Biochemist: The target is MraZ, a transcriptional regulator from Alphaproteobacteria. Its site combines helices, strands and loops, and the design is a 78-residue helical minibinder.

Target sequence: MFLSTSHNKIDKKGRVSVPATYRNQLEIEGGSLILFQSLQFKCLEGTTVKRMKQYIDAIDDLDAMSNEASILRMMMADSFELKYDSEGRVVVPDKLLSFAKIKNTAVFMGIGRSFLIWSDVEYKNQYDKTQKILSKSGPPKLILKAKRSQVDD

Starting binder: GPEEERRARLRILMSAKKAQGQDILDEVEDEDDYRQVLEAYNQYLRLMEGTDDVEEMQSLLFAFLLRAQEILQERQQQ

Predicted structure:
Amino acid sequence: MFLSTSHNKIDKKGRVSVPATYRNQLEIEGGSLILFQSLQFKCLEGTTVKRMKQYIDAIDDLDAMSNEASILRMMMADSFELKYDSEGRVVVPDKLLSFAKIKNTAVFMGIGRSFLIWSDVEYKNQYDKTQKILSKSGPPKLILKAKRSQVDD
Amino acid sequence: GPEEERRARLRILMSAKKAQGQDILDEVEDEDDYRQVLEAYNQYLRLMEGTDDVEEMQSLLFAFLLRAQEILQERQQQ
Repeated sequence: MFLSTSHNKIDKKGRVSVPATYRNQLEIEGGSLILFQSLQFKCLEGTTVKRMKQYIDAIDDLDAMSNEASILRMMMADSFELKYDSEGRVVVPDKLLSFAKIKNTAVFMGIGRSFLIWSDVEYKNQYDKTQKILSKSGPPKLILKAKRSQVDD
Repeated sequence: GPEEERRARLRILMSAKKAQGQDILDEVEDEDDYRQVLEAYNQYLRLMEGTDDVEEMQSLLFAFLLRAQEILQERQQQ
């Protein structure tokens, strides 16, 4: 399972370290990762080859005429299989960097069987929008990071 | 058109919320963590059903993902 959020520097060539805990999960499944444009947010999604095959199988089970199936197939057609180097870094293709507006920081966010990669600006924008919506909902849930866990991790 | 694309995005976001909740819940072995993640999932699903605004749905999904991450990381912090 991919968990944790980390902020990693990315260079002008698009080279970025994949978090070590994510690489541990990727190694279980052959050491490659697949990146594509997120279906949910203005960011990238990364997953395993096995999970991508499960995605493809699930799309084949959808109504082939549905708009959902068509959108999912088109977004997956622009996916990239990447291998990280001996230092655990990948080079993110320019097309993906441009879509996600990633410049000098990549925010890795684990979401279970996949992870997201954000620009710092888009991550902050989404975080701030979320805070605003939740303040309208009233109290009580620790919906947002209430602690500075990146410091303690 | 733009309206059809908007509706398709809304359906994808709702399906993603349901899929993310199921994927996470299927992997949780600790009973207390399972109940907390399930409660969060149901709470945010109800809120998402109360809106058809794409930005609000995105924020509710994001809030769920942060909450699930927080619950599960507390165990892994050890």

How are substitutions judged?

Structural biologist: Every structure and change in binding comes from a computer model assessing predicted interfaces, and none is measured. Each mutant is built from the current lead, initially the starting binder, and compared with it.

Biochemist: What do Y44I and L65I do?

Structural biologist: Binder Y44, in helix 2, rests against target I143, and L65, in helix 3, against target I111. The pair is predicted to be tolerated, and the lead stays. I44 has no steady contact, while I65 keeps target I111 and adds M109, so the changes may offset each other.

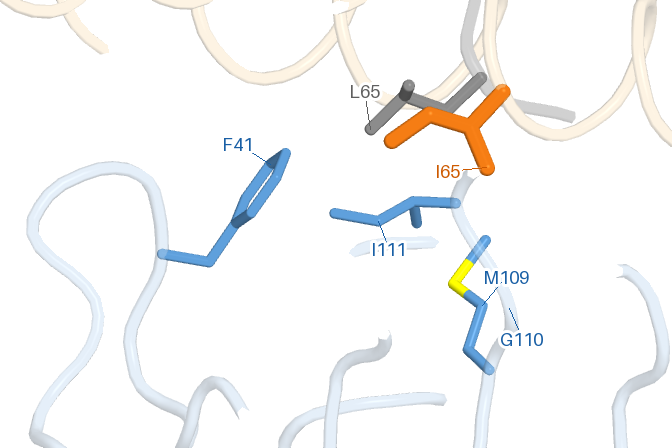
L65I near target M109 and I111, with the old side chain gray, the new one orange and target residues blue. In every panel, a dashed line is a polar contact in that particular model; the text counts only contacts that most of the models share.

Biochemist: And I24E, L65K, L66A and E70Y?

Structural biologist: Binder I24, in helix 1, grazes target M1, I111 and G112. L65 meets target I111, L66 meets target M109 and Y127, and E70 has no steady partner. This mutant is far less likely to bind, by the model, and cannot be placed reliably. Adding charges beside nonpolar surface while shortening L66 probably spoils the packing.

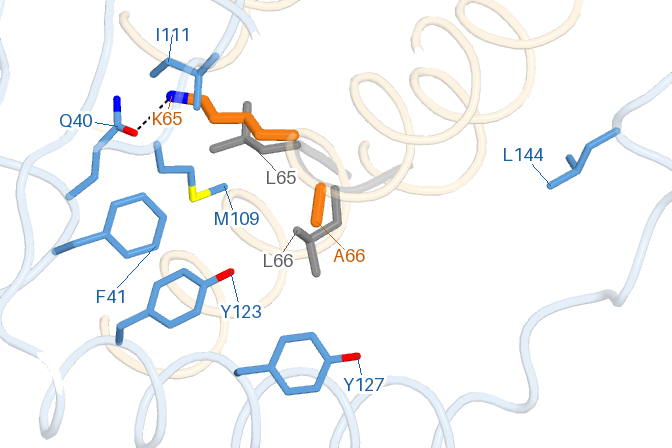
L66A and L65K near target M109, I111 and Y127.

Biochemist: What about S59A with Q76A?

Structural biologist: In helix 3, S59 hydrogen-bonds to target Q126 and touches T130, while Q76 brushes target L3. Predicted binding is essentially unchanged, so neither is kept. A76 loses contact, and A59 sits against target T130 and I133, suggesting that packing can replace the hydrogen bond.

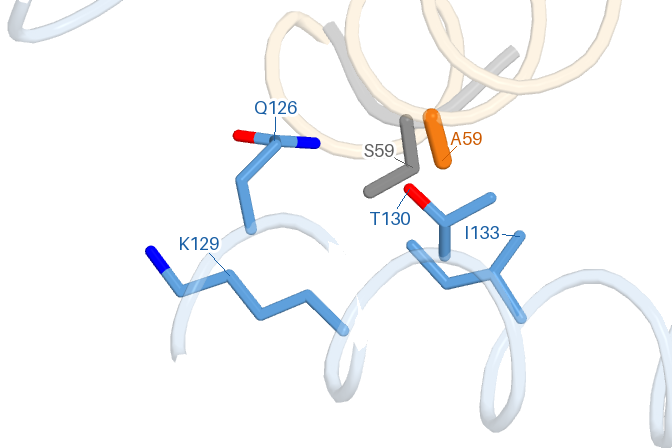
S59A near target Q126, T130 and I133.

Biochemist: How about R11F with F62A?

Structural biologist: R11, in helix 1, forms a salt bridge with target E68. F62, in helix 3, nestles among target F41, M109, W118, Y123, Q126, Y127 and T130. Together the substitutions are predicted to be severely damaging, and no dependable pose emerges. Alanine would leave that aromatic-rich pocket largely empty, though R11F may contribute.

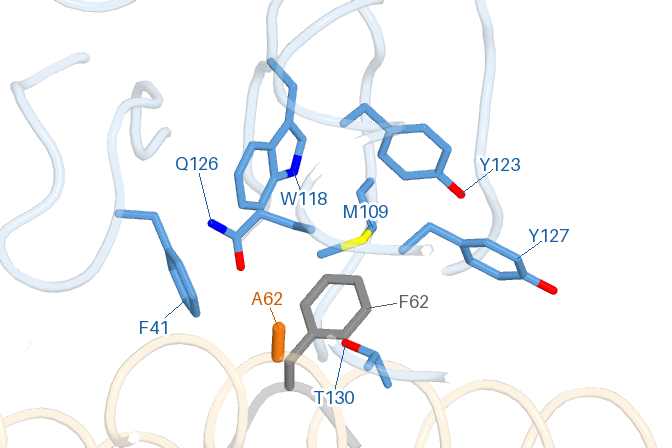
F62A among target F41, W118, Y123 and Y127.

Biochemist: And Q20Y with F62S?

Structural biologist: Q20, in helix 1, lies against target I111, and F62 occupies the pocket. The model predicts greatly impaired binding, again without a trustworthy pose. Small, polar serine seems a poor substitute for a ring among hydrophobic walls, although Q20Y is not tested separately.

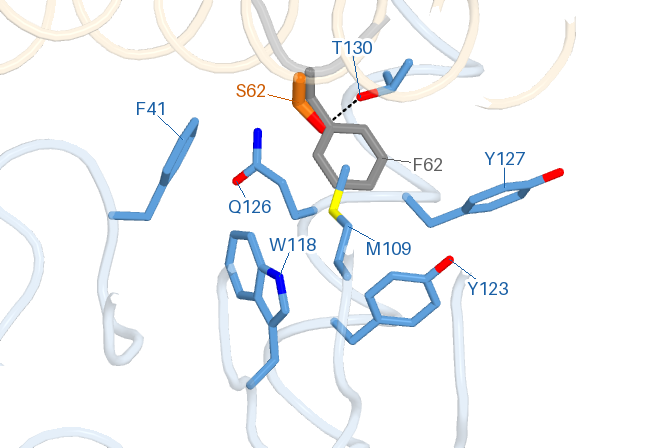
F62S among target F41, M109, W118 and Y127.

Biochemist: What happens with A8S, A16L, Q20L and F62I?

Structural biologist: Along helix 1, A8 skims target N67 and I71, A16 touches target Q40, and Q20 touches target I111. F62 is in its pocket. This combination is predicted to be very damaging. The binder shifts, none of the new helix 1 residues holds a steady contact, and the R11 salt bridge breaks. I62 no longer reaches target M109, Y123 or Y127, so hydrophobicity without the ring's size and shape appears insufficient.

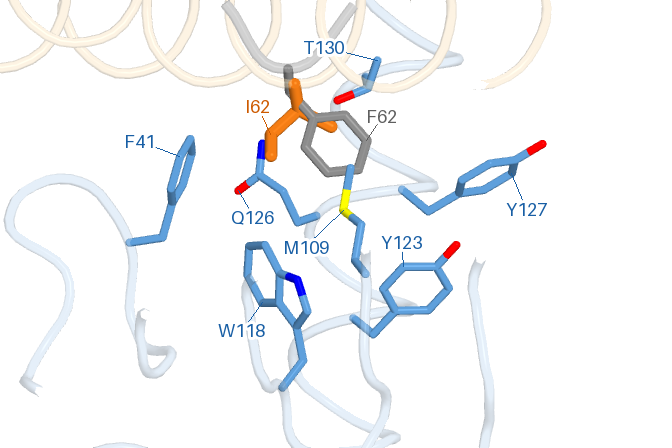
F62I among target F41, W118, Q126 and T130.

Biochemist: What of E56Q with Q58F?

Structural biologist: In helix 3, E56 only grazes target I133. Q58 hydrogen-bonds to the backbone of target Q40 and leans on F41. The mutant is less likely to bind, by the model, and is dropped. Q56 settles against target I133 and F58 against Q40 and F41, but phenylalanine cannot make that hydrogen bond, which may explain the loss.

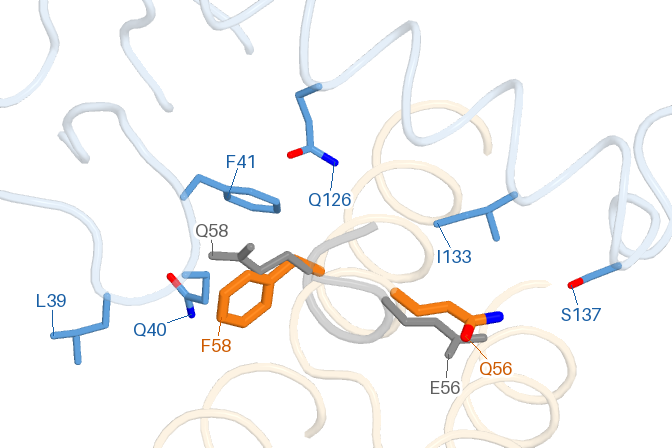
Q58F and E56Q near target Q40, F41 and I133.

Biochemist: And S59A with L65H?

Structural biologist: Binder S59 bonds to target Q126 and touches T130, and L65 rests on target I111. This pair is predicted to improve binding and becomes the current lead. A59 packs against target T130 and I133, while H65 retains I111 and hydrogen-bonds to target Q40. Since S59A made little difference alongside Q76A, histidine's mix of packing and polarity is the likelier explanation.

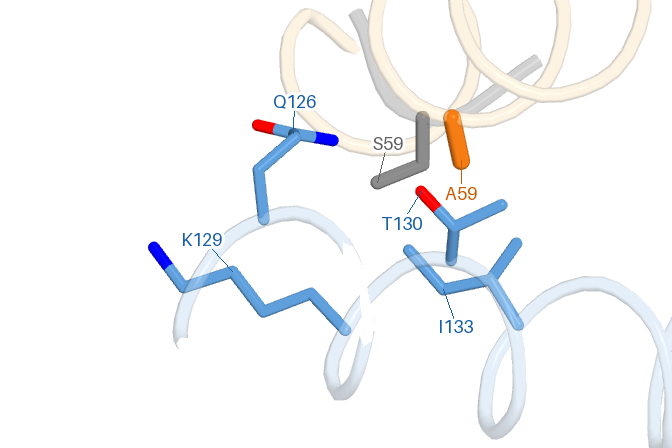
S59A beside target Q126, K129, T130 and I133.

Biochemist: What do A59S and Q69E do?

Structural biologist: A59 touches target T130 and I133, and Q69, in helix 3, hydrogen-bonds to target T5 and the S4 backbone. The prediction hardly moves, and the lead stands. S59 regains target Q126, while E69 bonds to target T5 and packs against L3 and S4. Either small residue apparently suits position 59.

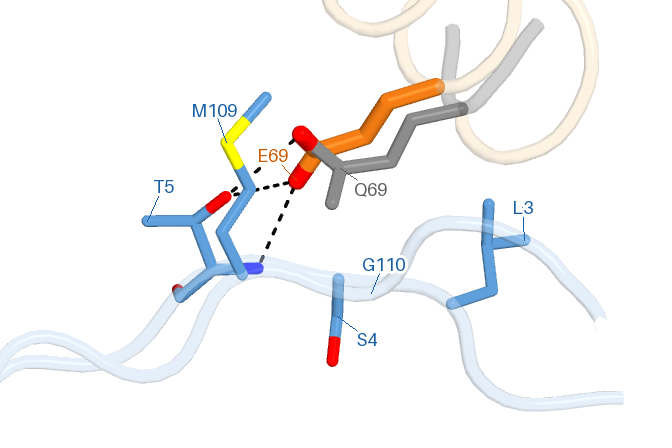
Q69E near target L3, S4 and T5.

Biochemist: How about E27R, E39Q, E56L and Q58Y?

Structural biologist: E27, in helix 1, touches target M1 and pairs with R113. E39, in helix 2, pairs with target K141. E56 brushes target I133 and S137, and Q58 bonds to the target Q40 backbone. Binding is predicted to be heavily impaired. L56 packs against target I133, but both salt bridges and the backbone bond disappear, as does the bridge from binder D23 to target R51. R27 also puts positive charge beside target R113, so repulsion probably compounds those losses.

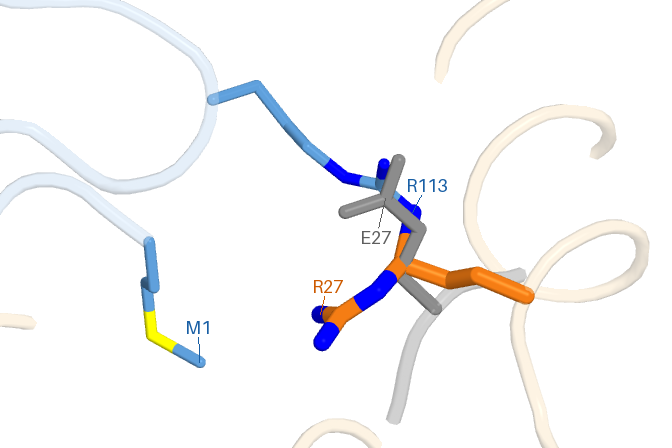
E27R near target M1 and R113, with the old binder overlaid on the new pose.

Biochemist: And L60Y with Q69N?

Structural biologist: L60, in helix 3, scarcely reaches target L134, and Q69 bonds to target S4 and T5. These substitutions are predicted to be advantageous, and both join the current lead. Y60 lays its ring against target I133 and L134 and hydrogen-bonds to S137, while the shorter N69 bonds to the backbones of target S4 and G110. Either could help, tyrosine by suiting a hydrophobic patch with a polar edge.

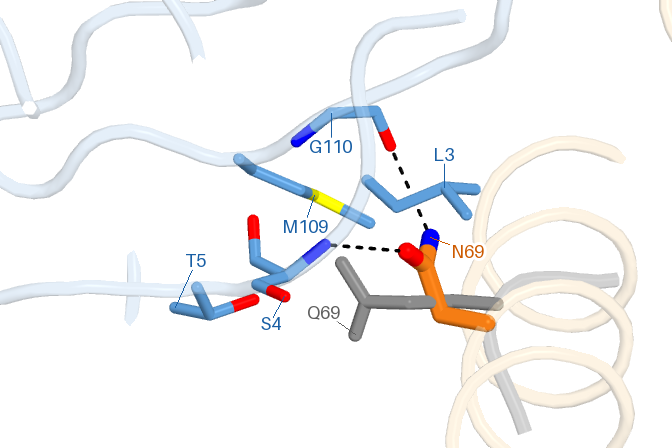
Q69N near target S4, T5 and G110.

Biochemist: What about Q22R with Q43A?

Structural biologist: Neither Q22, in helix 1, nor Q43, in helix 2, has a steady target contact. The model finds binding about as likely as before, so neither is retained. R22 stays unengaged and A43 meets target P140, while binder A63 loses target L134, perhaps an even trade.

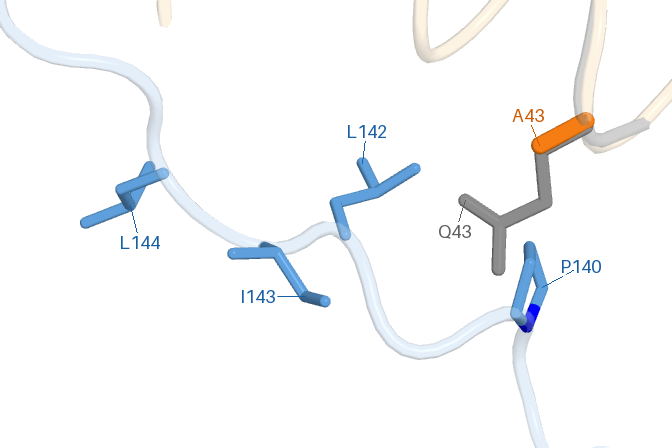
Q43A near target P140 and I143.

Biochemist: And R11A with E55S?

Structural biologist: R11 forms a salt bridge with target E68, and E55, in helix 3, with target K129. The pair is predicted to be tolerated, leaving the lead as it is. Both new residues merely graze those partners. The bridges seem dispensable, possibly because water competes for the charges.

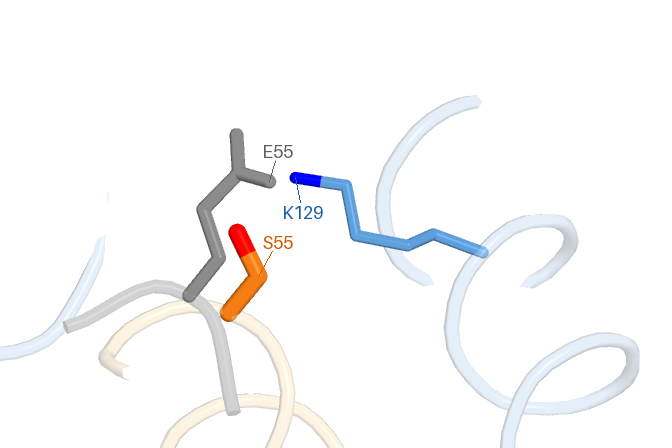
E55S near target K129.

Biochemist: What happens with A19G and Y60L?

Structural biologist: A19, in helix 1, makes no steady contact, whereas Y60 engages target I133, L134 and S137. This mutant is predicted to impair binding, and the lead keeps its tyrosine. L60 only brushes target L134, supporting a role for the ring and hydroxyl, although G19, still without a partner, could also loosen its helix.

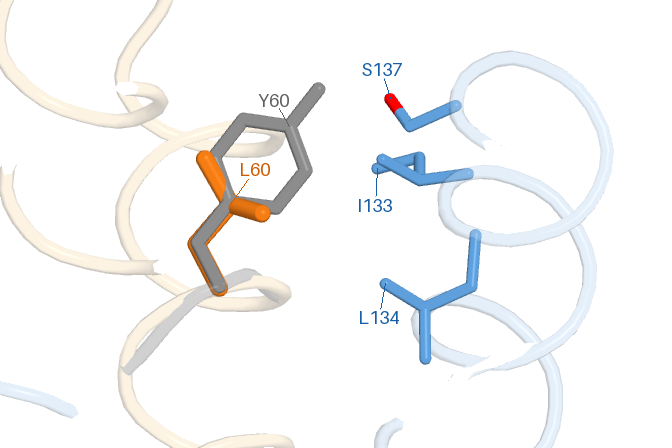
Y60L near target I133, L134 and S137.

Biochemist: How about A16R, E39Q, R46Q and L47D?

Structural biologist: A16 touches target Q40, while E39, R46 and L47, in helix 2, lack steady partners in this lead. By the model, the mutant is less likely to bind and is set aside. R16 keeps target Q40 and adds a salt bridge to E45 and a hydrogen bond to target Y55, and Q39 grazes target L142. The contacts don't explain the decline, though L47D might unsettle the binder's fold.

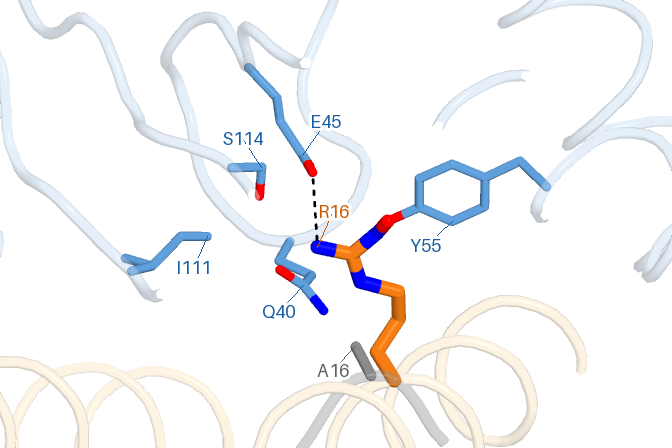
A16R near target Q40, E45 and Y55.

Biochemist: And I12M with E27P?

Structural biologist: I12, in helix 1, packs against target L39, E68 and I71, and E27 touches target M1 and pairs with R113. The substitutions are predicted to be damaging and are not kept. M12 holds its contacts and adds target L72, but P27 loses the salt bridge, and binder I24 slips off target M1. Proline may both remove a useful charge and distort the helix end.

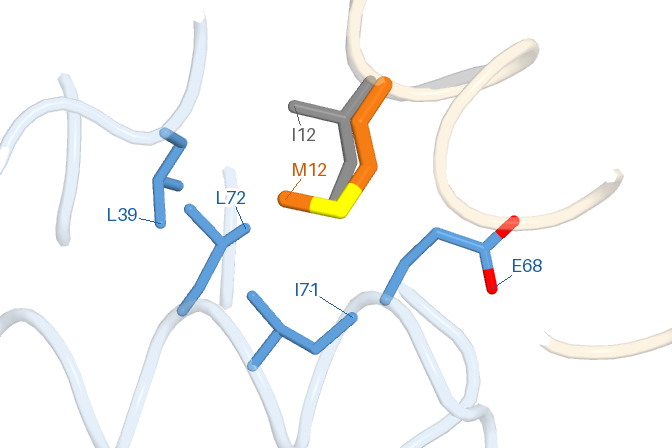
I12M near target L39, E68, I71 and L72.

Biochemist: What of R9K, A19T, E27D and V28T?

Structural biologist: R9, in helix 1, skims target L39, and E27 engages target M1 and R113. A19 and the loop residue V28 have no steady contact. The model makes this mutant more likely to bind, and it becomes the current lead. K9 packs against target Q40, T19 brushes target R51, T28 brushes target M1, and D27 preserves glutamate's contacts. Small adjustments may add up, but none can be credited alone.

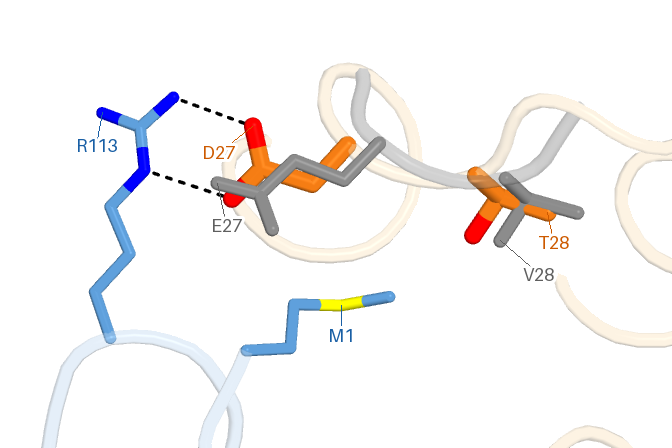
E27D and V28T near target M1 and R113.

Biochemist: And I12L, Q20F, Q43Y and A63M?

Structural biologist: I12 meets target L39, E68 and I71, and Q20 now hydrogen-bonds to target Q40. Q43 grazes target P140 and K141, and A63, in helix 3, touches target L134. Binding is predicted to be impaired, so the lead stays. Y43 bonds to the target S137 backbone and meets I143, and M63 adds target T130. However, L12 trades its patch for target Q40 and F20 loses contact, so the helix 1 losses probably outweigh those gains.

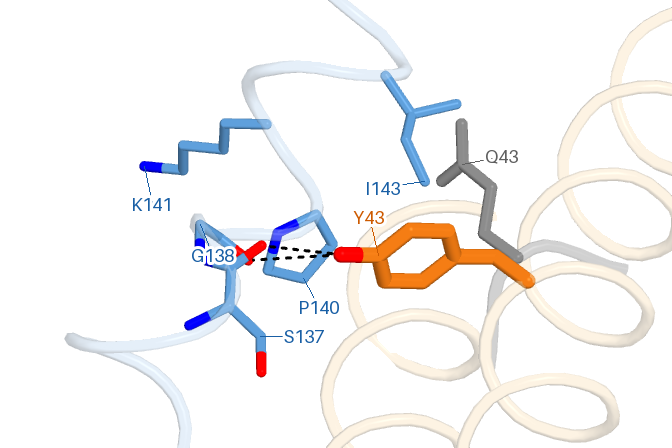
Q43Y near target S137, P140 and I143.

Biochemist: What about R11S with M57A?

Structural biologist: R11 pairs with target E68, and M57, in helix 3, has no steady partner. The predicted effect is neutral, and neither is adopted. A57 remains unengaged and S11 hydrogen-bonds to target E68, again suggesting that this salt bridge is optional.

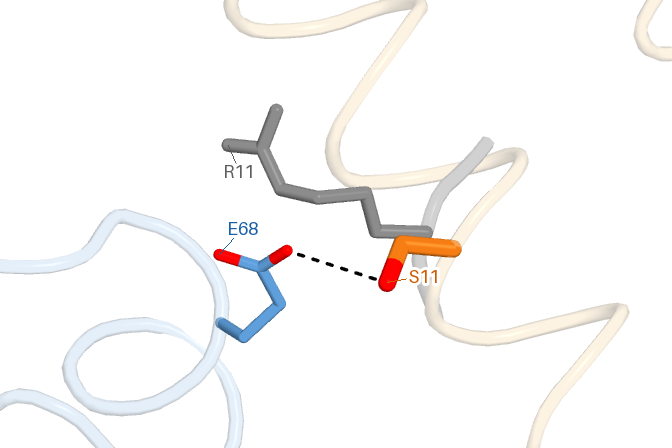
R11S near target E68.

Biochemist: Which design is best overall?

Structural biologist: The current lead, carrying R9K, A19T, E27D, V28T, S59A, L60Y, L65H and Q69N. By the model it is far more likely to bind than the starting binder, and its interface is predicted with confidence.

Final binder: GPEEERRAKLRILMSAKKTQGQDILDDTEDEDDYRQVLEAYNQYLRLMEGTDDVEEMQAYLFAFHLRANEILQERQQQ

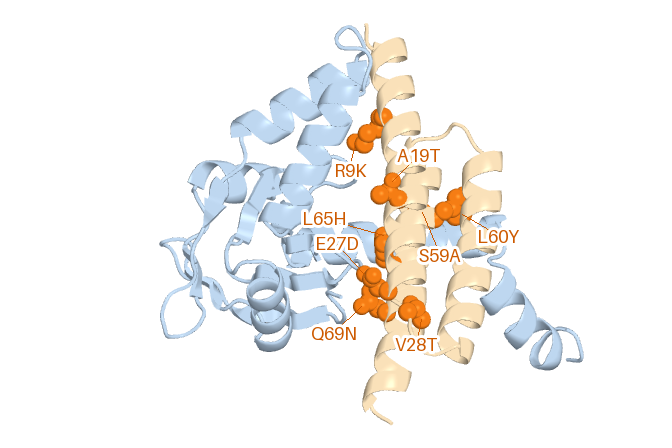
The final complex, with the target pale blue, the binder pale orange and side chains that differ from the start as orange spheres.

Biochemist: So what does this target want from a binder?

Structural biologist: The predictions favor a helix 3 anchored by F62 in the pocket lined by target F41, W118, Y123 and Y127, with L61 and L66 packing alongside. They favor tyrosine at 60 for target I133, L134 and S137, and a small residue at 59. Polar side chains suit 58 and 69, where they reach target backbone. Histidine suits 65, beside target I111, although its hydrogen bond to Q40 is not evident in the final model.

On helix 1, they favor I12 against target L39 and I71, Q20 near target Q40, and acidic residues at 23 and 27 facing target R51 and R113. The salt bridges from binder 11 and 55 look optional.

They disfavor shrinking F62, aromatics at 20 or 58, arginine or proline at 27, and added charge or lost bulk around binder 24, 65 and 66. Every mutant combines substitutions, so each of these preferences is an inference.